Mutations in a minibinder against a Saccharibacteria four helix bundle protein

The target was a four helix bundle protein from unclassified Candidatus Saccharibacteria.

Target sequence: MSEENKYLLEERTLEFSVRIVKHCSRLKQPALQSIRDQLIRSATSIGANYAEANNAASRTDFRNKIFIAKKEAAETKYWLSLIIKLGDDTEEAQYLKEEAQGILMTLQKIINTLRDKSENRKR

Starting minibinder: MSEAERASRAARKKELKEQRNEALFKFIALANSPDASSPKTKKAEDFYIKEFNKAMNELEKLEKEDQ

The two are predicted to dock like this:
């Protein structure tokens, strides 16, 4: 039970990456190719940086990887907004945008909590 | 340091990373639960953040000792 749950965000970001890649494979318009490539790069980087955070041996390295993962989630939201405005206003694209926001908010909660409770030990 | 001592320290560091990651996972699950704003849930979040910090502090100590 607890073993199955210990990588929940890692699994969530992996599943998100898979859905992004599958969705992008359906975008056949040549004009979207560069945007599609950027969306794939940023989306897959979210989980990659989170996995690196889980292997970090210092608080500083851990926070840096979480911050990078958050930046990639924000960039992913931007690319999804762009393809929606360019005509990919589908249920899947909207779901992916909401999921990117959910992942971003989770990463932000981690950043806020670590800043408030671990960095402020000088008080 | 002997080969056995090196293996023991590496195993301890791995154990500490796992403990930290489990605490983080528990925090995330609580933070994303339907009752995340309740005082009971926030108290449980605080417990797992303390567990996270305890494991992280010990891990950083071991890393510093290896320098």
């Amino acid at each position: 039970m607890s073993e199955e749950n210990k990588y929940l965000l890692e699994e969530r970001t992996l599943e998100f990456s898979v859905r992004i890649v599958k969705h992008c494979s359906r975008l056949k318009q040549p004009a979207l190719q560069s945007i599609r490539d950027q969306l794939i790069r940023s989306a897959t980087s979210i989980g990659a940086n989170y996995a690196e955070a889980n292997n970090a041996a210092s608080r500083t390295d851990f926070r840096n990887k979480i911050f990078i993962a958050k930046k990639e989630a924000a960039e992913t939201k931007y690319w999804l907004s762009l393809i929606i405005k360019l005509g990919d206003d589908t249920e899947e694209a909207q779901y992916l945008k909401e999921e990117a926001q959910g992942i971003l908010m989770t990463l932000q909660k981690i950043i806020n909590t670590l800043r408030d409770k671990s960095e402020n030990r000088k008080r | 340091m002997s080969e056995a001592e090196r293996a023991s320290r590496a195993a301890r560091k791995k154990e500490l990373k796992e403990q930290r990651n489990e605490a983080l996972f528990k925090f995330i699950a609580l933070a994303n639960s339907p009752d995340a704003s309740s005082p009971k849930t926030k108290k449980a979040e605080d417990f797992y953040i303390k567990e996270f910090n305890k494991a992280m502090n010990e891990l950083e100590k071991l890393e510093k000792e290896d320098q």

All structures and effects on binding described here came from computation rather than experiment.

The first trial changed the binder's Lys17 to Arg and Phe52 to Leu, and computed binding fell sharply. Lys17, on the binder's first helix, had hydrogen-bonded to the backbone of target Asn55. Phe52, on its second helix, had rested against target Phe62 and Leu114. Leucine may have filled that hydrophobic site less well, but the variant could not be placed reliably on the target.

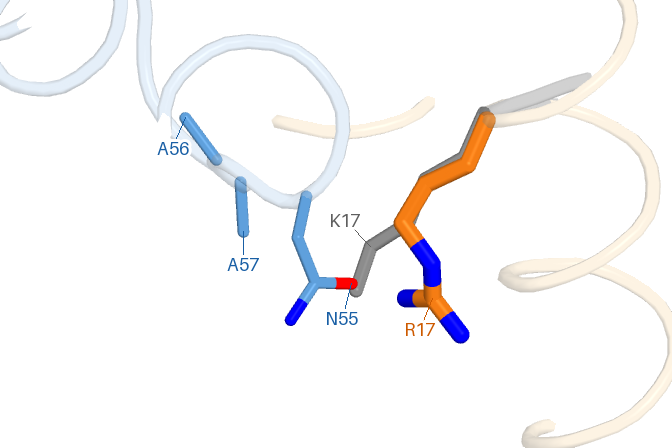
Lys17 to Arg, overlaid on the earlier pose near target Asn55, Ala56 and Ala57, with the old side chain gray, the new one orange and target residues blue. Each close-up shows one of several predicted models, with close polar atoms joined by dashes; the description keeps to bonds found in a majority of the models.

Trial 2 returned to the starting design with Ile49 to Met, Phe52 to Ile and Met56 to Thr. The calculation strongly disfavored it and gave no dependable pose. The original residues had formed a nonpolar strip along the second helix, reaching from target Thr113 and Lys117 to Ser58, Arg59 and Phe62. Shorter, branched side chains at 52 and 56 may have left gaps.

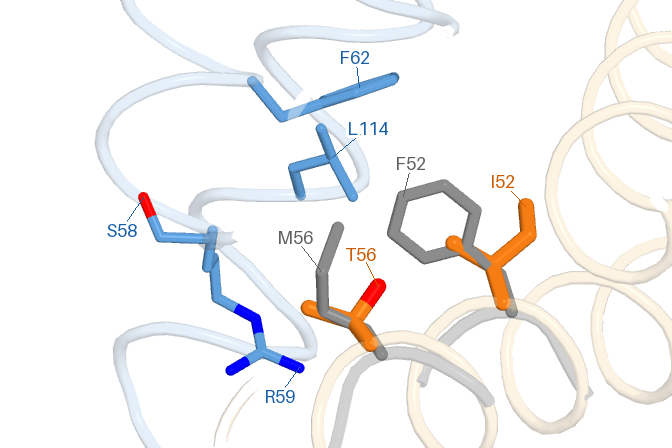
Met56 to Thr and Phe52 to Ile, overlaid on the earlier pose near target Ser58, Arg59, Phe62 and Leu114.

With Glu18 to Leu, Ala31 to Val and Asn57 to Lys in trial 3, the modelled interface deteriorated badly. Glu18 had made no lasting contact, but the backbone of Ala31 had hydrogen-bonded to target Lys109, and Asn57 to target Arg59. The new pose was uncertain, though a lysine facing that arginine would be expected to repel it.

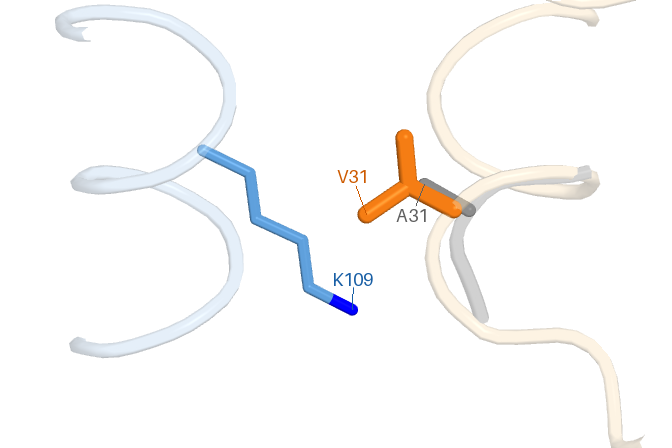
Ala31 to Val, overlaid on the earlier pose beside target Lys109.

Trial 4 combined Lys17 to Gln, Glu18 to Asn and Ala31 to Ser, and computed binding dropped steeply. Gln17 only grazed target Asn55 and Ala56, while Asn18 stayed clear of the interface. Ser31 touched target Lys109 without the former backbone hydrogen bond, and binder Asn32 lost its bond to target Thr106. No single loss could be assigned the blame.

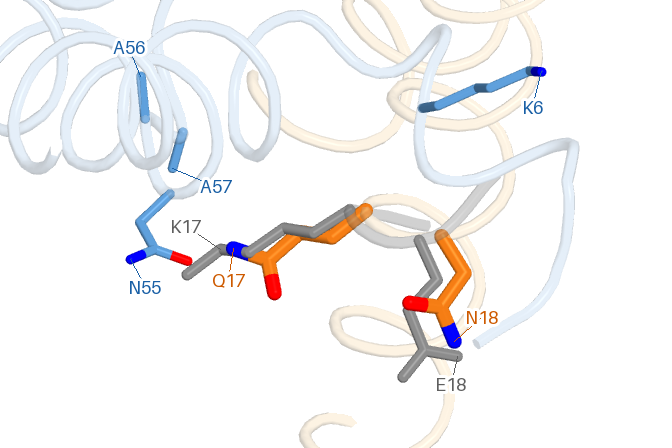
Lys17 to Gln and Glu18 to Asn, with target Lys6, Asn55, Ala56 and Ala57.

Glu22 to Asp, Asn57 to Asp and Glu63 to Ile made up trial 5, which the calculation disfavored. Asp57 formed a salt bridge with target Arg59, Ile63 still met target Ala57, and Asp22 gave up a faint contact with target Lys6. Elsewhere, binder Lys17 and Asn32 lost their hydrogen bonds and Leu59 left target Ala57. A sensible new charge pair was not enough to carry this combination.

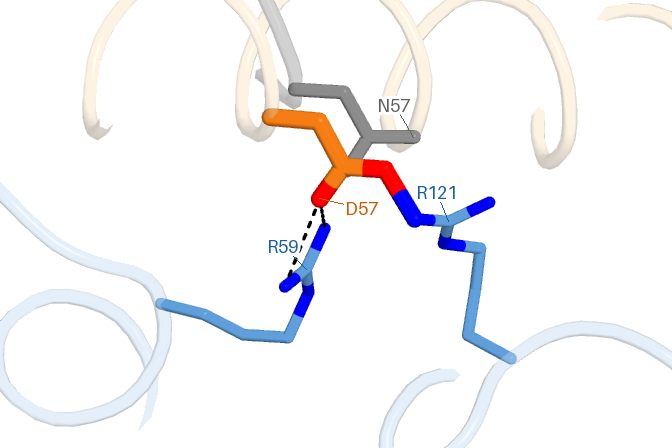
Asn57 to Asp, with target Arg59 and Arg121.

Trial 6 introduced Phe52 to Tyr, Met56 to Tyr and Asn57 to Glu. Computed binding went far down, and no trustworthy complex emerged. Phe52 and Met56 had both leaned on target Phe62, where two tyrosines might have caused crowding or buried their hydroxyls. Glutamate suited target Arg59 in charge, but its effect could not be separated.

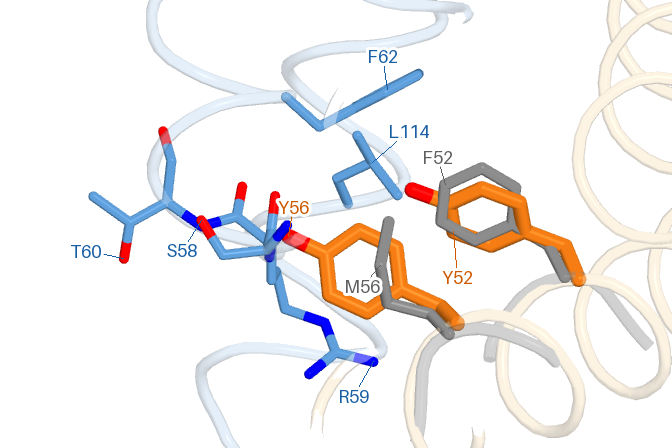
Phe52 to Tyr and Met56 to Tyr, overlaid on the earlier pose near target Ser58, Arg59, Phe62 and Leu114.

Ile49 to Lys and Phe52 to His, in trial 7, were heavily disfavored by the calculation. The binder's position was unresolved, so any explanation was tentative. Lysine would have brought positive charge near target Lys117, and histidine a polar ring to the oily surface of target Phe62 and Leu114.

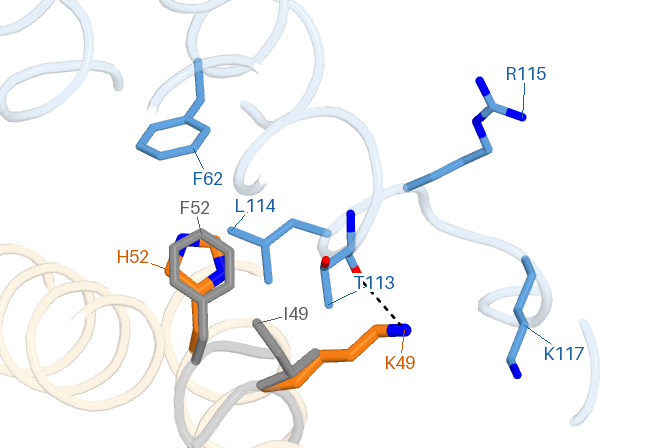
Ile49 to Lys and Phe52 to His, with target Phe62, Thr113, Leu114 and Lys117.

In trial 8, Glu22 to Arg and Asn53 to Gln made the modelled interface deteriorate severely, leaving no reliable pose. Glu22 had merely brushed target Lys6, as Asn53 had target Arg59, Lys117 and Arg121. Such light contacts did not explain so large a change.

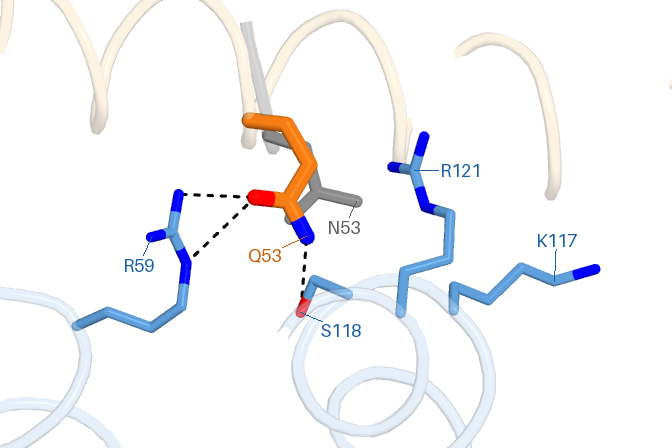
Asn53 to Gln, with target Arg59, Lys117, Ser118 and Arg121.

Trial 9 took Phe27 to Val, Ile49 to Val and Glu60 to Arg, and computed binding plunged. Phe27 and Ile49 had both touched target Thr113, while Glu60 had held target Arg59 through a salt bridge and a backbone hydrogen bond. The variant's placement was doubtful, but reversing that charge plausibly turned attraction into repulsion.

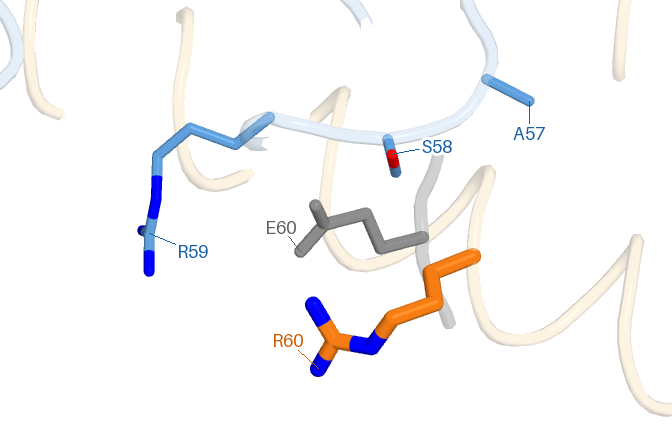
Glu60 to Arg, with target Ala57, Ser58 and Arg59.

Lys26 to Arg, Asn32 to Phe and Asn57 to Asp came together in trial 10, and the modelled interface improved. Phe32 replaced a hydrogen bond to target Thr106 with packing against Thr106 and Lys109, whose long aliphatic stem can support a ring. Asp57 formed salt bridges with target Arg59 and Arg121, while Arg26 only skimmed target Met1. The added packing and charge pairing may both have helped. All three mutations were carried forward as the best design so far.

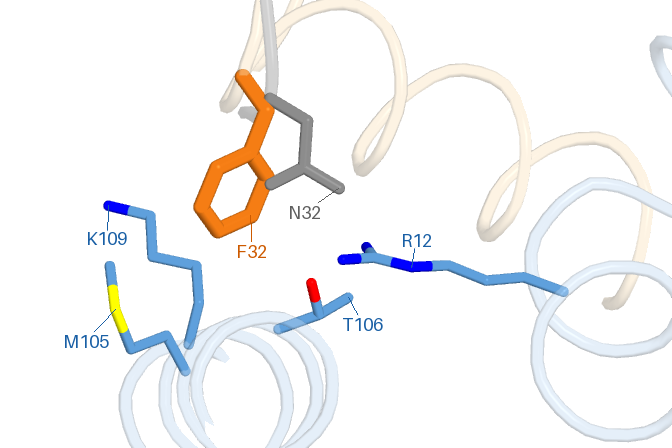
Asn32 to Phe, with target Arg12, Met105, Thr106 and Lys109.

Trial 11 added Lys17 to Ile, Phe25 to Asn and Glu60 to Asp. Computed binding went up, and these mutations were kept too. Ile17 gave up the hydrogen bond to target Asn55, which therefore seemed dispensable. Asn25 traded the ring's contacts with target Asn5, Lys6 and Leu8 for contact with Lys6, including a hydrogen bond to its backbone. Asp60 retained both polar links to target Arg59. Binder Arg20 gained a bond to the backbone of target Ala53, perhaps reflecting a closer fit, although Asp57 lost its bridge to target Arg121.

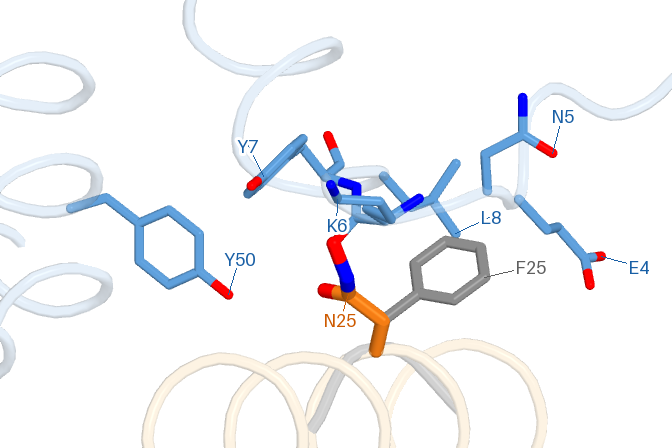
Phe25 to Asn, with target Asn5, Lys6, Tyr7 and Leu8.

Arg20 to Gln and Phe52 to Met followed in trial 12, and the modelled interface deteriorated greatly. Arg20 had bonded to the backbone of target Ala53, Asn54 and Ala56, where its guanidinium group suited the carbonyls at the end of a helix. The shorter glutamine made none of those bonds. Met52 lost target Phe62 and only brushed Thr113 and Leu114. New contacts along the second helix did not compensate for what appeared to be two weakened anchors.

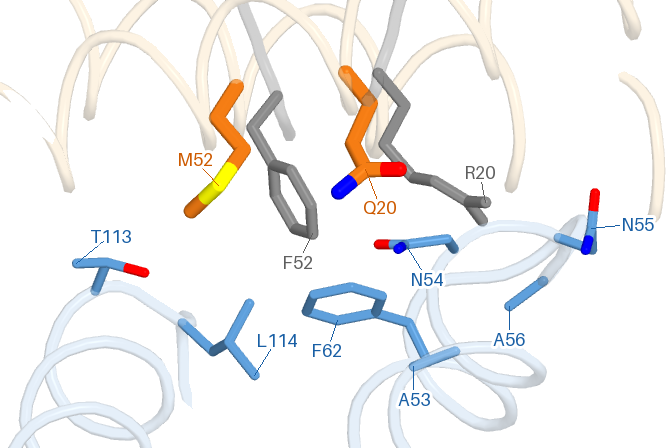
Arg20 to Gln and Phe52 to Met, with target Ala53, Asn54, Ala56, Phe62 and Leu114.

Trial 13 tested Arg26 to Asp, Phe32 to Tyr and Asp57 to Leu, which the calculation disfavored by a wide margin. Tyr32 hydrogen-bonded to target Arg12 and Thr106 and touched Leu8, but left Lys109. Position 26 lost the salt bridge it had by then formed with target Glu4, and both Leu57 and Asp60 lacked the earlier bridges to target Arg59. The vanished charge pairs were a plausible cause.

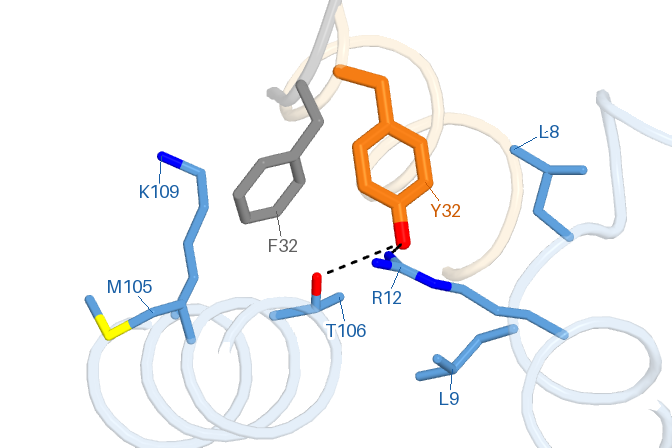
Phe32 to Tyr, with target Leu8, Arg12, Thr106 and Lys109.

After Arg20 to Gln, Phe27 to Leu and Lys50 to Pro in trial 14, computed binding fell a long way and no credible pose remained. The arginine that bonded to the target backbone was again missing, as was the ring against target Lys109 and Thr113. Lys50 had made no persistent contact, but proline could have disrupted the second helix.

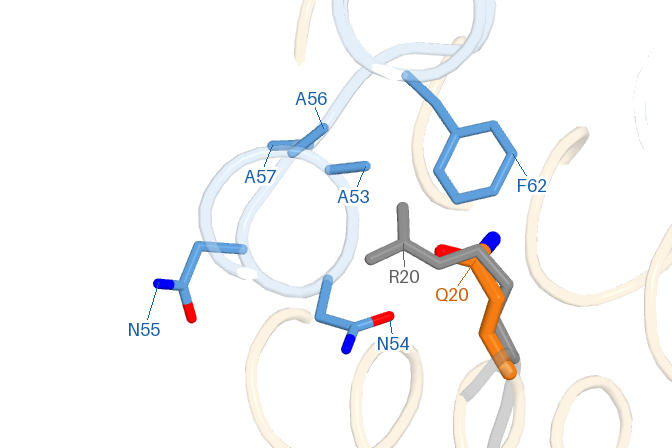
Arg20 to Gln, overlaid on the earlier pose near target Ala53, Asn54, Ala56 and Phe62.

Trial 15 paired Phe27 to Leu with Asp57 to Asn. Computed binding was essentially unchanged, and the best design so far stood. Leu27 only lightly met target Thr113 and Leu114, and Asn57 held target Arg59 by a hydrogen bond instead of a salt bridge. Neither the ring nor the charge appeared essential, which pointed to the other two mutations in trial 14.

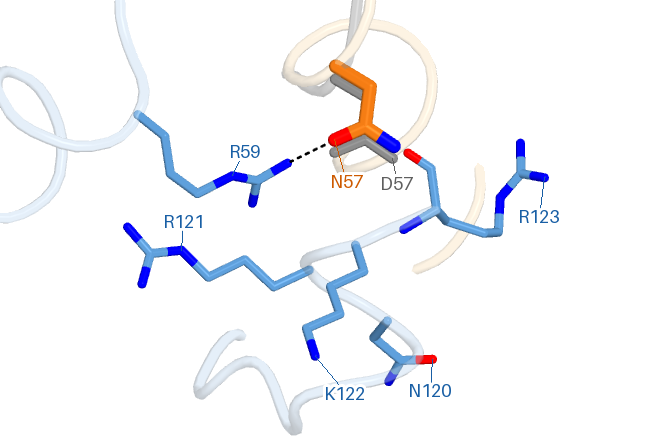
Asp57 to Asn, with target Arg59 and Arg121.

The calculation favored trial 16, Ile49 to Ser and Met56 to Leu, and both mutations were adopted. Ser49 hydrogen-bonded to target Thr113, which isoleucine had only pressed against. Leu56 stayed against target Arg59 but no longer reached Phe62. Binder Phe52 gained contact with target Thr113 and Asn53 gained a backbone hydrogen bond with target Arg59, while Asp60 lost its salt bridge and Asn25 shifted from target Lys6 to Leu8. The new side chains may have let the second helix settle more snugly.

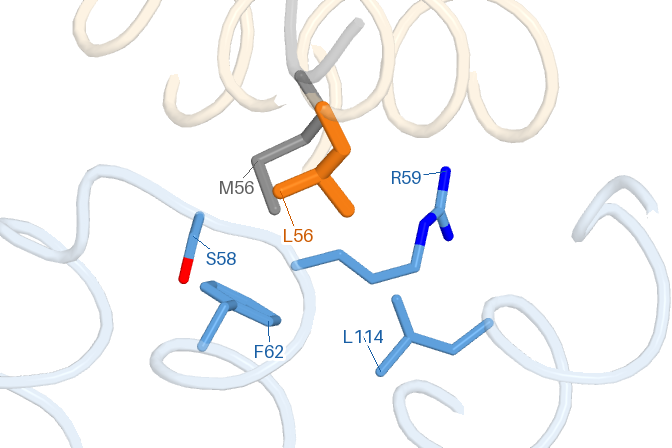
Met56 to Leu, with target Ser58, Arg59, Phe62 and Leu114.

Ile28 to Leu, Lys40 to Glu and Lys50 to Asp left computed binding about level in trial 17 and were not retained. Leu28 kept target Thr106 and Ile110 but lost Leu9, and binder Leu24 lost target Tyr50. Asp50 gained a salt bridge with target Arg115, possibly offsetting the thinner packing. Glu40 remained outside the interface.

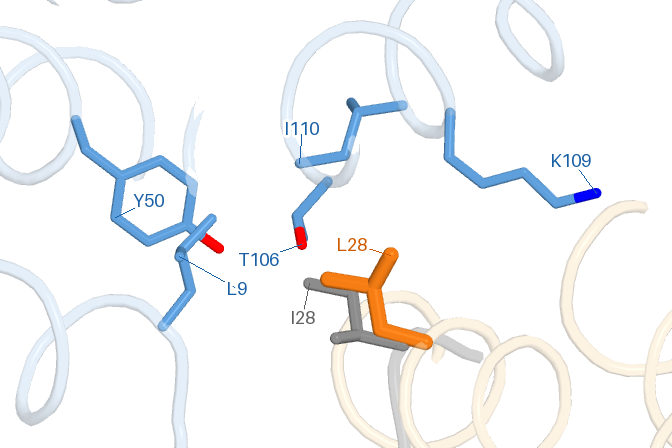
Ile28 to Leu, with target Leu9, Tyr50, Thr106 and Ile110.

Trial 18 changed Lys13 to Arg and Lys61 to Glu, with no appreciable effect on computed binding. Neither lysine had engaged the target consistently. Arg13 reached target Ala57 and Glu61 found no partner, so these peripheral positions appeared to matter little.

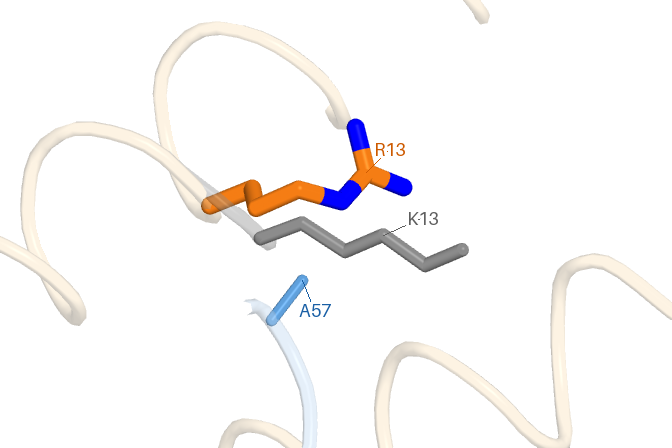
Lys13 to Arg, with target Ala57.

The best design overall came from trial 16 and carried the mutations of trials 10, 11 and 16. Its modelled interface was confidently predicted and far better than the starting one.

Final minibinder: MSEAERASRAARKKELIEQRNEALNRFIALAFSPDASSPKTKKAEDFYSKEFNKALDELDKLEKEDQ

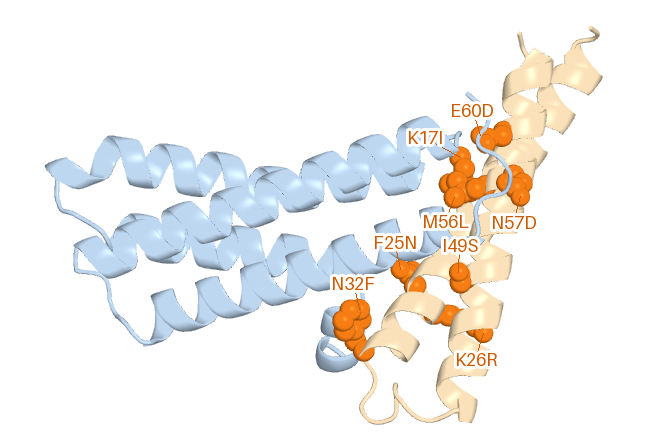
The whole final complex, with the target pale blue, the binder pale orange and side chains that differ from the start as orange spheres.

For this target, the predictions favored a hydrophobic center, with binder Leu24, Ile28 and Phe52 covering target Leu9, Tyr50, Phe62, Ile110 and Leu114. Binder Arg20 and Asn21 secured the target backbone around Asn54. Every variant lacking Phe52 or Arg20 fell sharply in computed binding, though each carried other mutations as well. Around this center, the favored combinations placed phenylalanine at binder position 32 against target Thr106 and Lys109, serine at 49 bonding to target Thr113, and leucine at 56. Target Arg59 was best matched by short polar or acidic side chains at binder positions 53, 57 and 60.

The predictions argued against positive charge facing target Arg59, leucine at binder position 57 and proline within the second helix, and more weakly against enlarging binder Ala31. Because no mutation was tested alone, these preferences remained inferences from combinations.